# Substitutions in a nanobody designed against acetolactate synthase

The target was acetolactate synthase, an enzyme of branched-chain amino acid biosynthesis, and the sequence used may represent a single domain.

Target sequence: MKLAAALVLAATPALAIDVPSGQPVDLQEVLVDEIGAETWLRFRFTAPQIARDGGHIGHAQAGPDMAFLCDTLVIPYMAQYALAGDMIVISLADRVTEFGAVDPDATQFFEAFRVNGDTCIWEAL

Starting nanobody sequence: QVQLQESGGGLVQAGGSLRLSCVASGRSLSGFVMVWFRQAPGKERKFVAAIVRTRTYYAESVKGRFTISRDNAKNTVHLQMNSLKPEDTAVYYCHSWNLALGLSYWGKGTQVTVSS

In silico complex, binder last:
Amino acid sequence: MKLAAALVLAATPALAIDVPSGQPVDLQEVLVDEIGAETWLRFRFTAPQIARDGGHIGHAQAGPDMAFLCDTLVIPYMAQYALAGDMIVISLADRVTEFGAVDPDATQFFEAFRVNGDTCIWEAL
Amino acid sequence: QVQLQESGGGLVQAGGSLRLSCVASGRSLSGFVMVWFRQAPGKERKFVAAIVRTRTYYAESVKGRFTISRDNAKNTVHLQMNSLKPEDTAVYYCHSWNLALGLSYWGKGTQVTVSS
């Protein structure tokens, strides 16, 4: 059983972050996930426009959106809350989902990054 | 206080080029995200391009035609717009923010009109 803790998000300011695709995104939660000897920070967003039905944003457009969120939101968030992790995982889901639950109707994209200084470096998993 | 001033807009024929500039005064914005947005009449504001440190991001509709660049010594960001199309007609806004500092600034905008 994974122990995941939702961190209180204290000032995602009323910044609806405008990502390159123009789709709306909202931060659902931030989780600290221990995987072996590594700490993974999971930034889970909702993004209704990636839905298979009624949406129009595919992974090709969502990838740059996730990289942008890493550079502009995740890095400052980690500094503000003194968070550290070996891996950053950013996910978009077309609806609110519970971490670790299977929802066959939900569409989800994710990308992983390592932090080097103030920069997110994309990491193939 | 801090002001962002756009310049370089105007009327241009389709296929032409313009170079927009956004000059900041009152504070160095070297650690800030710098973004160009545009808003056509009756439409929502749309992302055009951003520069975060040295990494650049573009809306799909402008990729390959527009180039964002930054000169931190002059506190200026530029948008080089090539192969302009009538659908690029809009007011272009310079936006700057730093989430860690909780600061955000907007320019007043510059009109770009592309005639066919």

The site on the target centred on a helical stretch bearing Phe68, Asp71, Thr72, Leu73, Pro76 and Gln80. Beside it lay a loop running from Pro13 to Pro20 and a short segment from Asp118 to Ile121. Residues are numbered sequentially along each chain, not by an antibody scheme.

Each trial altered the best design so far, called the template. All structures and outcomes were predicted by a model, and none was tested experimentally.

## Trial 1: R53S

R53S gave a binder predicted to bind far more weakly than the template. In the binder's CDR2, Arg53 had lain against target Asp118 and formed a salt bridge with it. With serine, the nanobody could not be placed reliably on the target. A short, neutral side chain presumably lacked both the reach and the charge to engage the aspartate. Arg53 was retained.

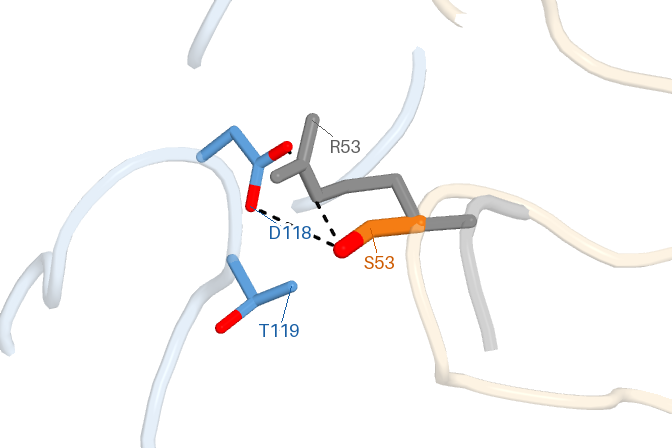
R53S is shown near target Asp118 and Thr119, with the old side chain in gray, the new one in orange and target residues in blue. Throughout, dashed lines are the polar contacts of just the one model drawn; the text goes by what most predictions agree on, which may be fewer bonds.

## Trial 2: Y57F

With Y57F, binding was expected to be comparable to that of the template. Tyr57 in CDR2 had rested against target Pro20, Ala67 and Phe68, with hydrogen bonds to Asp71 and the Ala67 backbone. Phenylalanine, which lacks the hydroxyl, lost the hydrogen bonds but preserved the packing. This suggested that the ring supplied most of the residue's contribution. The template was unchanged.

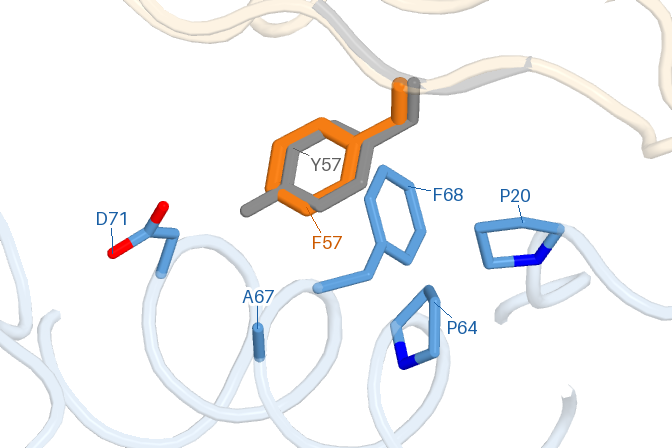
Y57F is shown with target Pro20, Pro64, Ala67, Phe68 and Asp71.

## Trial 3: A59I

In the model, A59I appeared favorable to binding. Both alanine and isoleucine at this CDR2 position only grazed target Pro20. Elsewhere, binder Trp97 gained contact with target Leu15, while binder Arg45 lost its salt bridge to target Asp18 and binder Tyr57 lost contact with Pro20. These changes did not readily explain the improvement. A59I was carried forward.

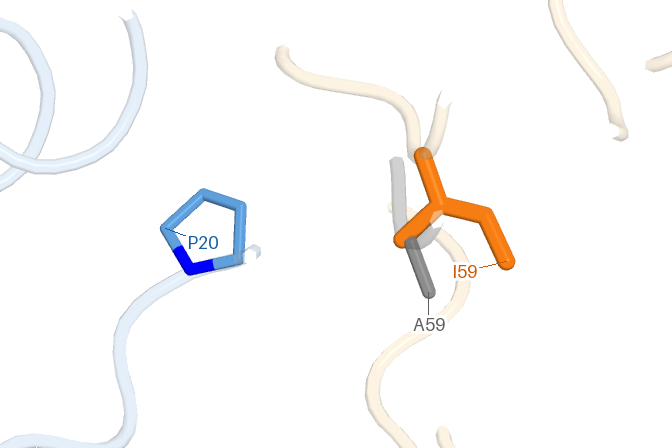
A59I is shown beside target Pro20.

## Trial 4: A100L

The A100L variant was predicted to bind more strongly than the template. Ala100 in CDR3 had made no persistent contact, whereas leucine reached Pro76 and Gln80 on the target helix. The longer nonpolar side chain probably covered surface that a methyl group had left exposed, including the proline ring. A100L joined A59I in the template.

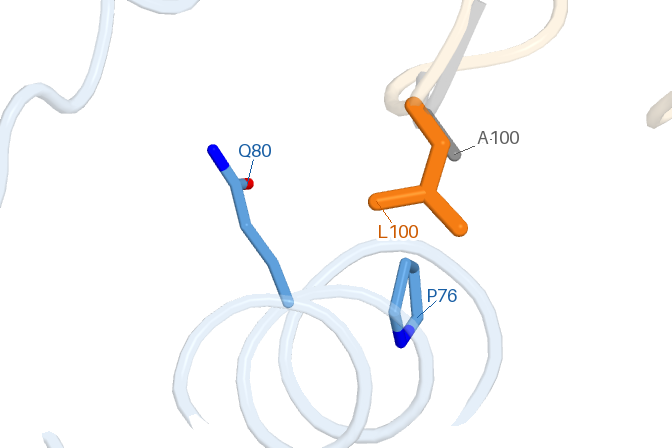
A100L is shown with target Pro76 and Gln80.

## Trial 5: V33T

When V33T was made, modelled binding was poorer. Val33 in CDR1 had sat against target Thr72, and threonine, similar in shape, replaced that packing with a hydrogen bond. A hydroxyl must give up water to enter an interface, and the new bond may not have repaid this cost and the loss of nonpolar contact. Val33 was retained.

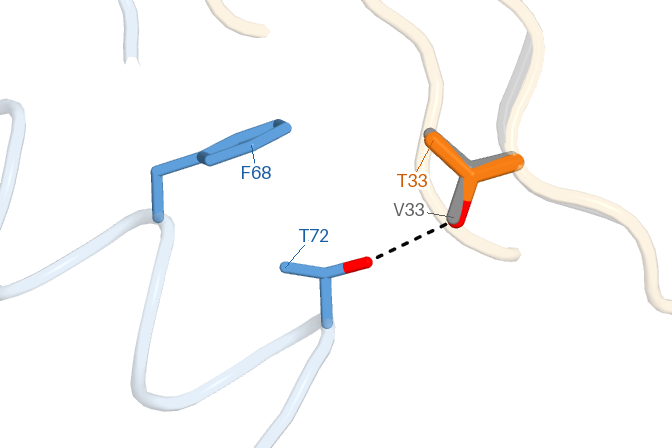
V33T is shown with target Phe68 and Thr72.

## Trial 6: R53N, R55T and Y57E

Together, R53N, R55T and Y57E appeared highly unfavorable to predicted binding. In the template's CDR2, Arg53 and Arg55 formed salt bridges with target Asp118 and Asp71, respectively, along with hydrogen bonds to the target backbone. Binder Tyr57 lay against target Ala67 and Phe68.

The variant had no dependable binding orientation. Removing both positive charges and introducing a carboxylate near Asp71 probably suited this acidic patch poorly, although the individual effects could not be separated. None was kept.

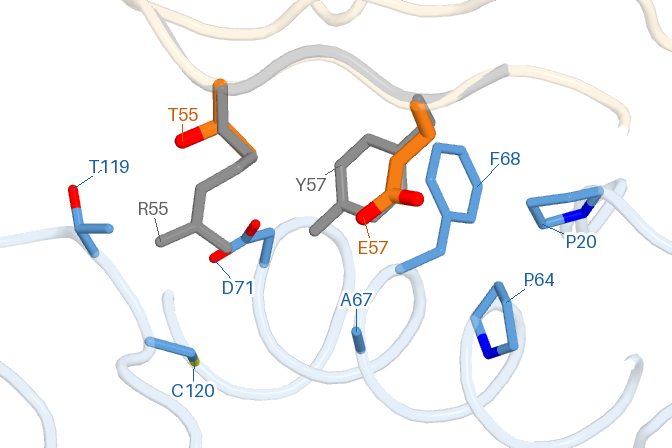
Y57E and R55T are shown with the variant laid onto the earlier design's pose, near target Ala67, Phe68, Asp71 and Cys120.

## Trial 7: I59L

I59L produced a binder computed to bind more weakly than the template. Leucine, like isoleucine, only brushed target Pro20. Binder Tyr57 regained contact with that proline, while binder Val52 lost contact with target Asp71. The branching of residue 59 may have influenced how CDR2 sat, but its direct contacts offered no explanation. Ile59 remained.

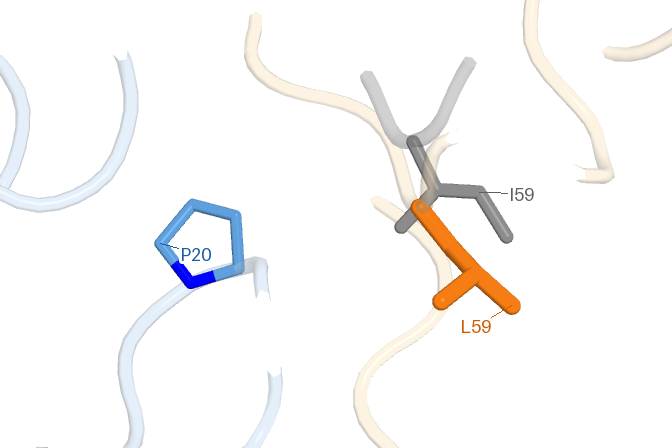
I59L is shown beside target Pro20.

## Trial 8: R53I, W97Y and L100K

With R53I, W97Y and L100K, binding was expected to be far poorer. In the template, Arg53 engaged target Asp118, Trp97 in CDR3 covered target Ile17, Phe68 and Thr72, and Leu100 met target Pro76 and Gln80.

The variant shifted to another surface. Its Ile53 met target Trp40, its Tyr97 lay against target Asp33 and Ile35 and hydrogen-bonded to the former, and its Lys100 met target Phe110. These contacts apparently did not compensate for leaving the original site, and the substitutions were discarded.

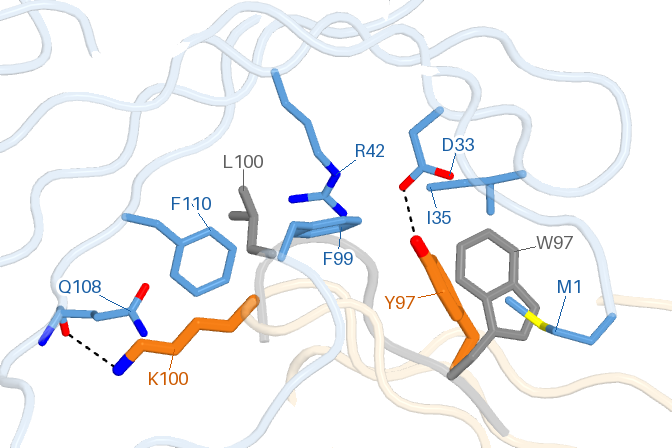
W97Y and L100K are shown with the old binder laid onto the new pose, near target Asp33, Ile35 and Phe110.

## Trial 9: V52I

Placed in the template, V52I seemed strongly unfavorable to modelled binding. Val52 in CDR2 had nestled among target Phe68, Asp71 and Thr72. Isoleucine is only one carbon larger, yet no convincing complex emerged. The likeliest inference was that valine already filled the space against the helix. Val52 was retained.

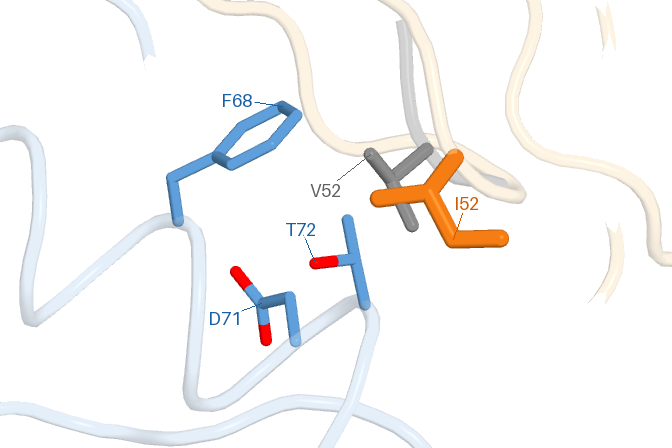
V52I is shown with target Phe68, Asp71 and Thr72.

## Trial 10: R53G, W97Y and L99F

The variant carrying R53G, W97Y and L99F was predicted to bind far more weakly than the template. Binder Gly53 lost the arginine's salt bridge and backbone hydrogen bonds, and Tyr97 only skimmed the target. In CDR3, Phe99 preserved the leucine's contacts with target Leu15, Leu73 and Pro76, but neighbouring Leu100 lost contact with that proline.

Given the result for R53S, the missing arginine was a plausible cause, though this trial did not isolate it. The template was unchanged.

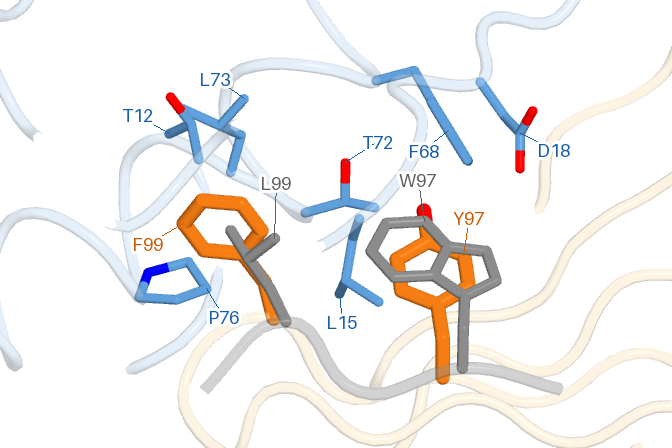
L99F and W97Y are shown with target Leu15, Asp18, Phe68, Thr72, Leu73 and Pro76.

## Trial 11: V33T, R53K and W97F

When V33T, R53K and W97F were combined, computed binding was poorer. Binder Lys53 kept the salt bridge to target Asp118 but lacked the arginine's hydrogen bonds to the backbone of Asp71 and Asp118. Binder Phe97 still met target Phe68 and Thr72 but no longer reached Ile17, and binder Thr33 contacted Phe68 in place of Thr72.

Keeping a positive charge may explain why the decline was smaller than in the other trials that replaced Arg53. Since V33T had been unfavorable alone, the cost of the other substitutions remained uncertain. None was adopted.

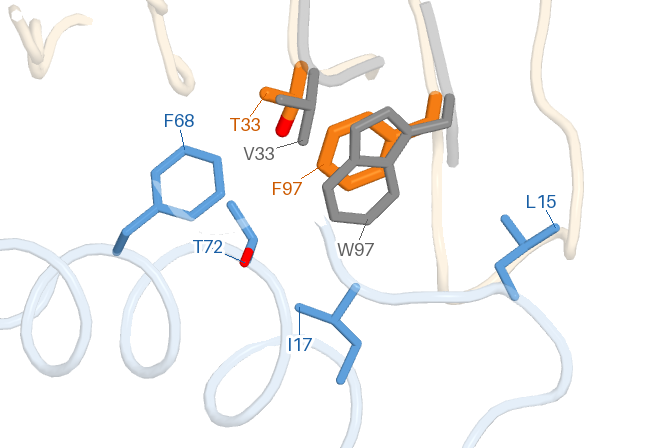
W97F and V33T are shown with target Leu15, Ile17, Phe68 and Thr72.

## Trial 12: G31D, W97T and G102N

As a group, G31D, W97T and G102N appeared favorable to predicted binding. Position 31 in CDR1 made no lasting contact before or after. In CDR3, Thr97 gave up the tryptophan's packing and only grazed target Asp18. Binder Asn102, unlike the glycine it replaced, engaged the target loop, hydrogen-bonding to the Ala14 backbone and resting against Leu15.

Other contacts changed as well. Binder His95 gained a hydrogen bond to target Asp18, binder Val33 reached target Phe68, and binder Leu99 exchanged target Leu15 for Ile17. Removing the bulky indole may have let CDR3 settle against the loop, but no single substitution could be credited. All three entered the template.

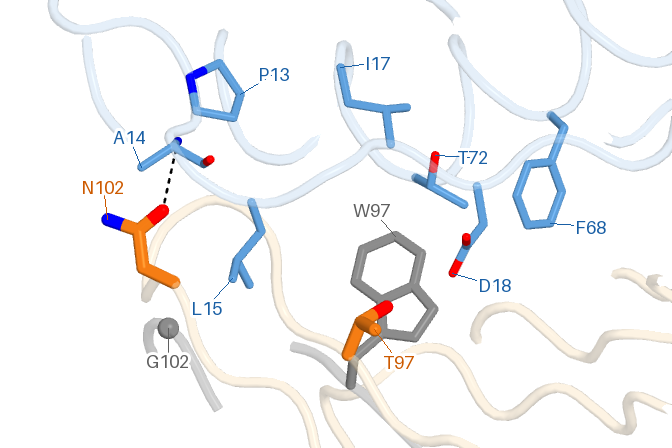
W97T and G102N are shown with target Ala14, Leu15, Ile17, Asp18, Phe68 and Thr72.

## Trial 13: Y57L

Y57L yielded a binder predicted to bind far more weakly than the template. Binder Tyr57 had contacted target Ala67, Phe68 and Asp71, whereas the leucine variant could not be positioned with confidence. Because phenylalanine had been tolerated earlier, the lost hydrogen bonds were unlikely to be the whole explanation. A flat aromatic ring probably fitted this surface better than a branched aliphatic group. Tyr57 stayed.

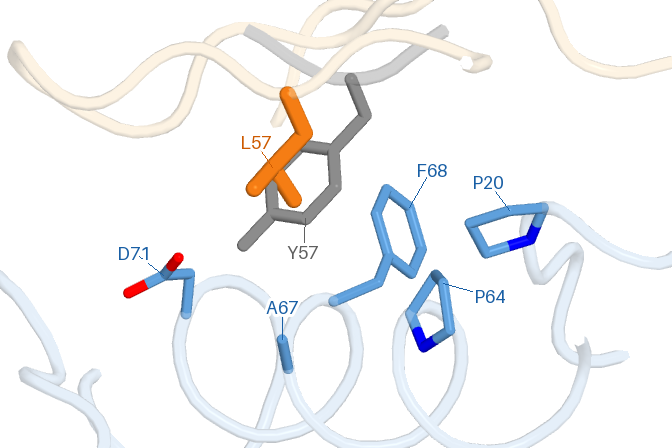
Y57L is shown with target Pro20, Pro64, Ala67, Phe68 and Asp71.

## Trial 14: L100R

With L100R, binding was expected to be much poorer. Binder Leu100 had fitted against target Pro76 and Gln80, but arginine made only glancing contact with these residues and Ala79. Binder Arg53 also lost its hydrogen bonds to the target backbone, and binder His95 lost its bond to target Asp18. A long, charged side chain seemed ill suited to this part of the helix and may have disturbed the wider interface. Leu100 was retained.

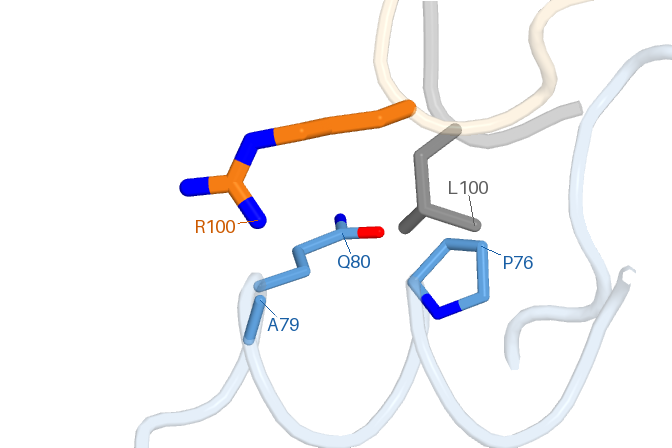
L100R is shown with the old binder laid onto the new pose, near target Pro76, Ala79 and Gln80.

## Trial 15: N102V

In the model, N102V appeared highly unfavorable to binding. Binder Asn102 had bonded to the backbone of target Ala14 and touched Leu15, while valine gave no well-defined complex. Its side chain cannot form hydrogen bonds, but earlier designs had bound in the model with glycine here. Valine's branching close to the backbone may therefore also have crowded the site or strained CDR3. Asn102 remained.

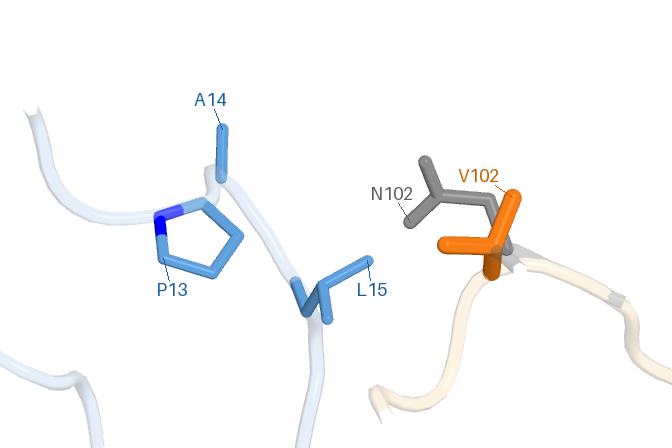
N102V is shown with target Pro13, Ala14 and Leu15.

## Trial 16: L99K

The L99K variant was computed to bind far more weakly than the template. Binder Leu99 had bridged target Ile17 and Leu73. Lysine instead lay against target Leu15 and hydrogen-bonded to the backbone of Leu15 and Ala16. Binder Arg53 again lost its backbone hydrogen bonds, and binder His95 its bond to target Asp18. The new polar contacts were apparently a poor exchange for hydrophobic packing between loop and helix. Leu99 was retained.

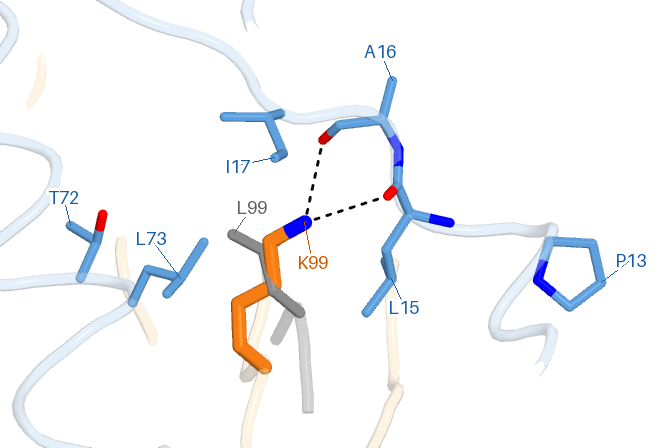
L99K is shown with target Leu15, Ala16, Ile17 and Leu73.

## The final design: G31D, A59I, W97T, A100L and G102N

The best design was the one obtained in trial 12. It was predicted to bind far better than the starting nanobody, and its interface was modelled with confidence.

Final sequence: QVQLQESGGGLVQAGGSLRLSCVASGRSLSDFVMVWFRQAPGKERKFVAAIVRTRTYYIESVKGRFTISRDNAKNTVHLQMNSLKPEDTAVYYCHSTNLLLNLSYWGKGTQVTVSS

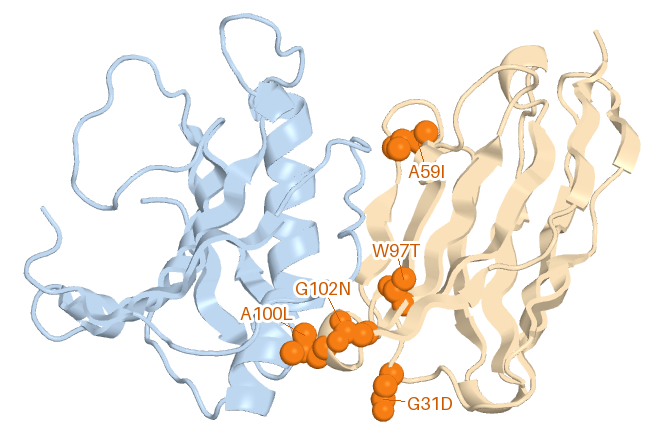
The final complex is shown with the target in pale blue, the binder in pale orange and the side chains that differ from the start as orange spheres.

The predictions favored a binder with a close-fitting nonpolar centre. Binder Val33, Phe47, Ala50 and Val52 gathered around target Phe68, together with an aromatic ring at position 57 whose hydroxyl appeared dispensable. Beside this centre, binder Arg53 and Arg55 paired with target Asp118 and Asp71. The evidence was firmer for Arg53, since Arg55 was never changed alone.

In CDR3, the predictions favored leucines at positions 99 and 100, facing target Ile17, Leu73 and Pro76. Binder Thr97 and Asn102 were favored as a set with Asp31, an arrangement in which His95 and Asn102 hydrogen-bonded to the target loop. Isoleucine was preferred at binder position 59, for reasons the contacts left unclear.

By the same predictions, the binder changes to avoid were loss of the positive charge at 53, extra bulk at 52, loss of the ring at 57, threonine at 33, valine at 102, and a positively charged side chain at 99 or 100.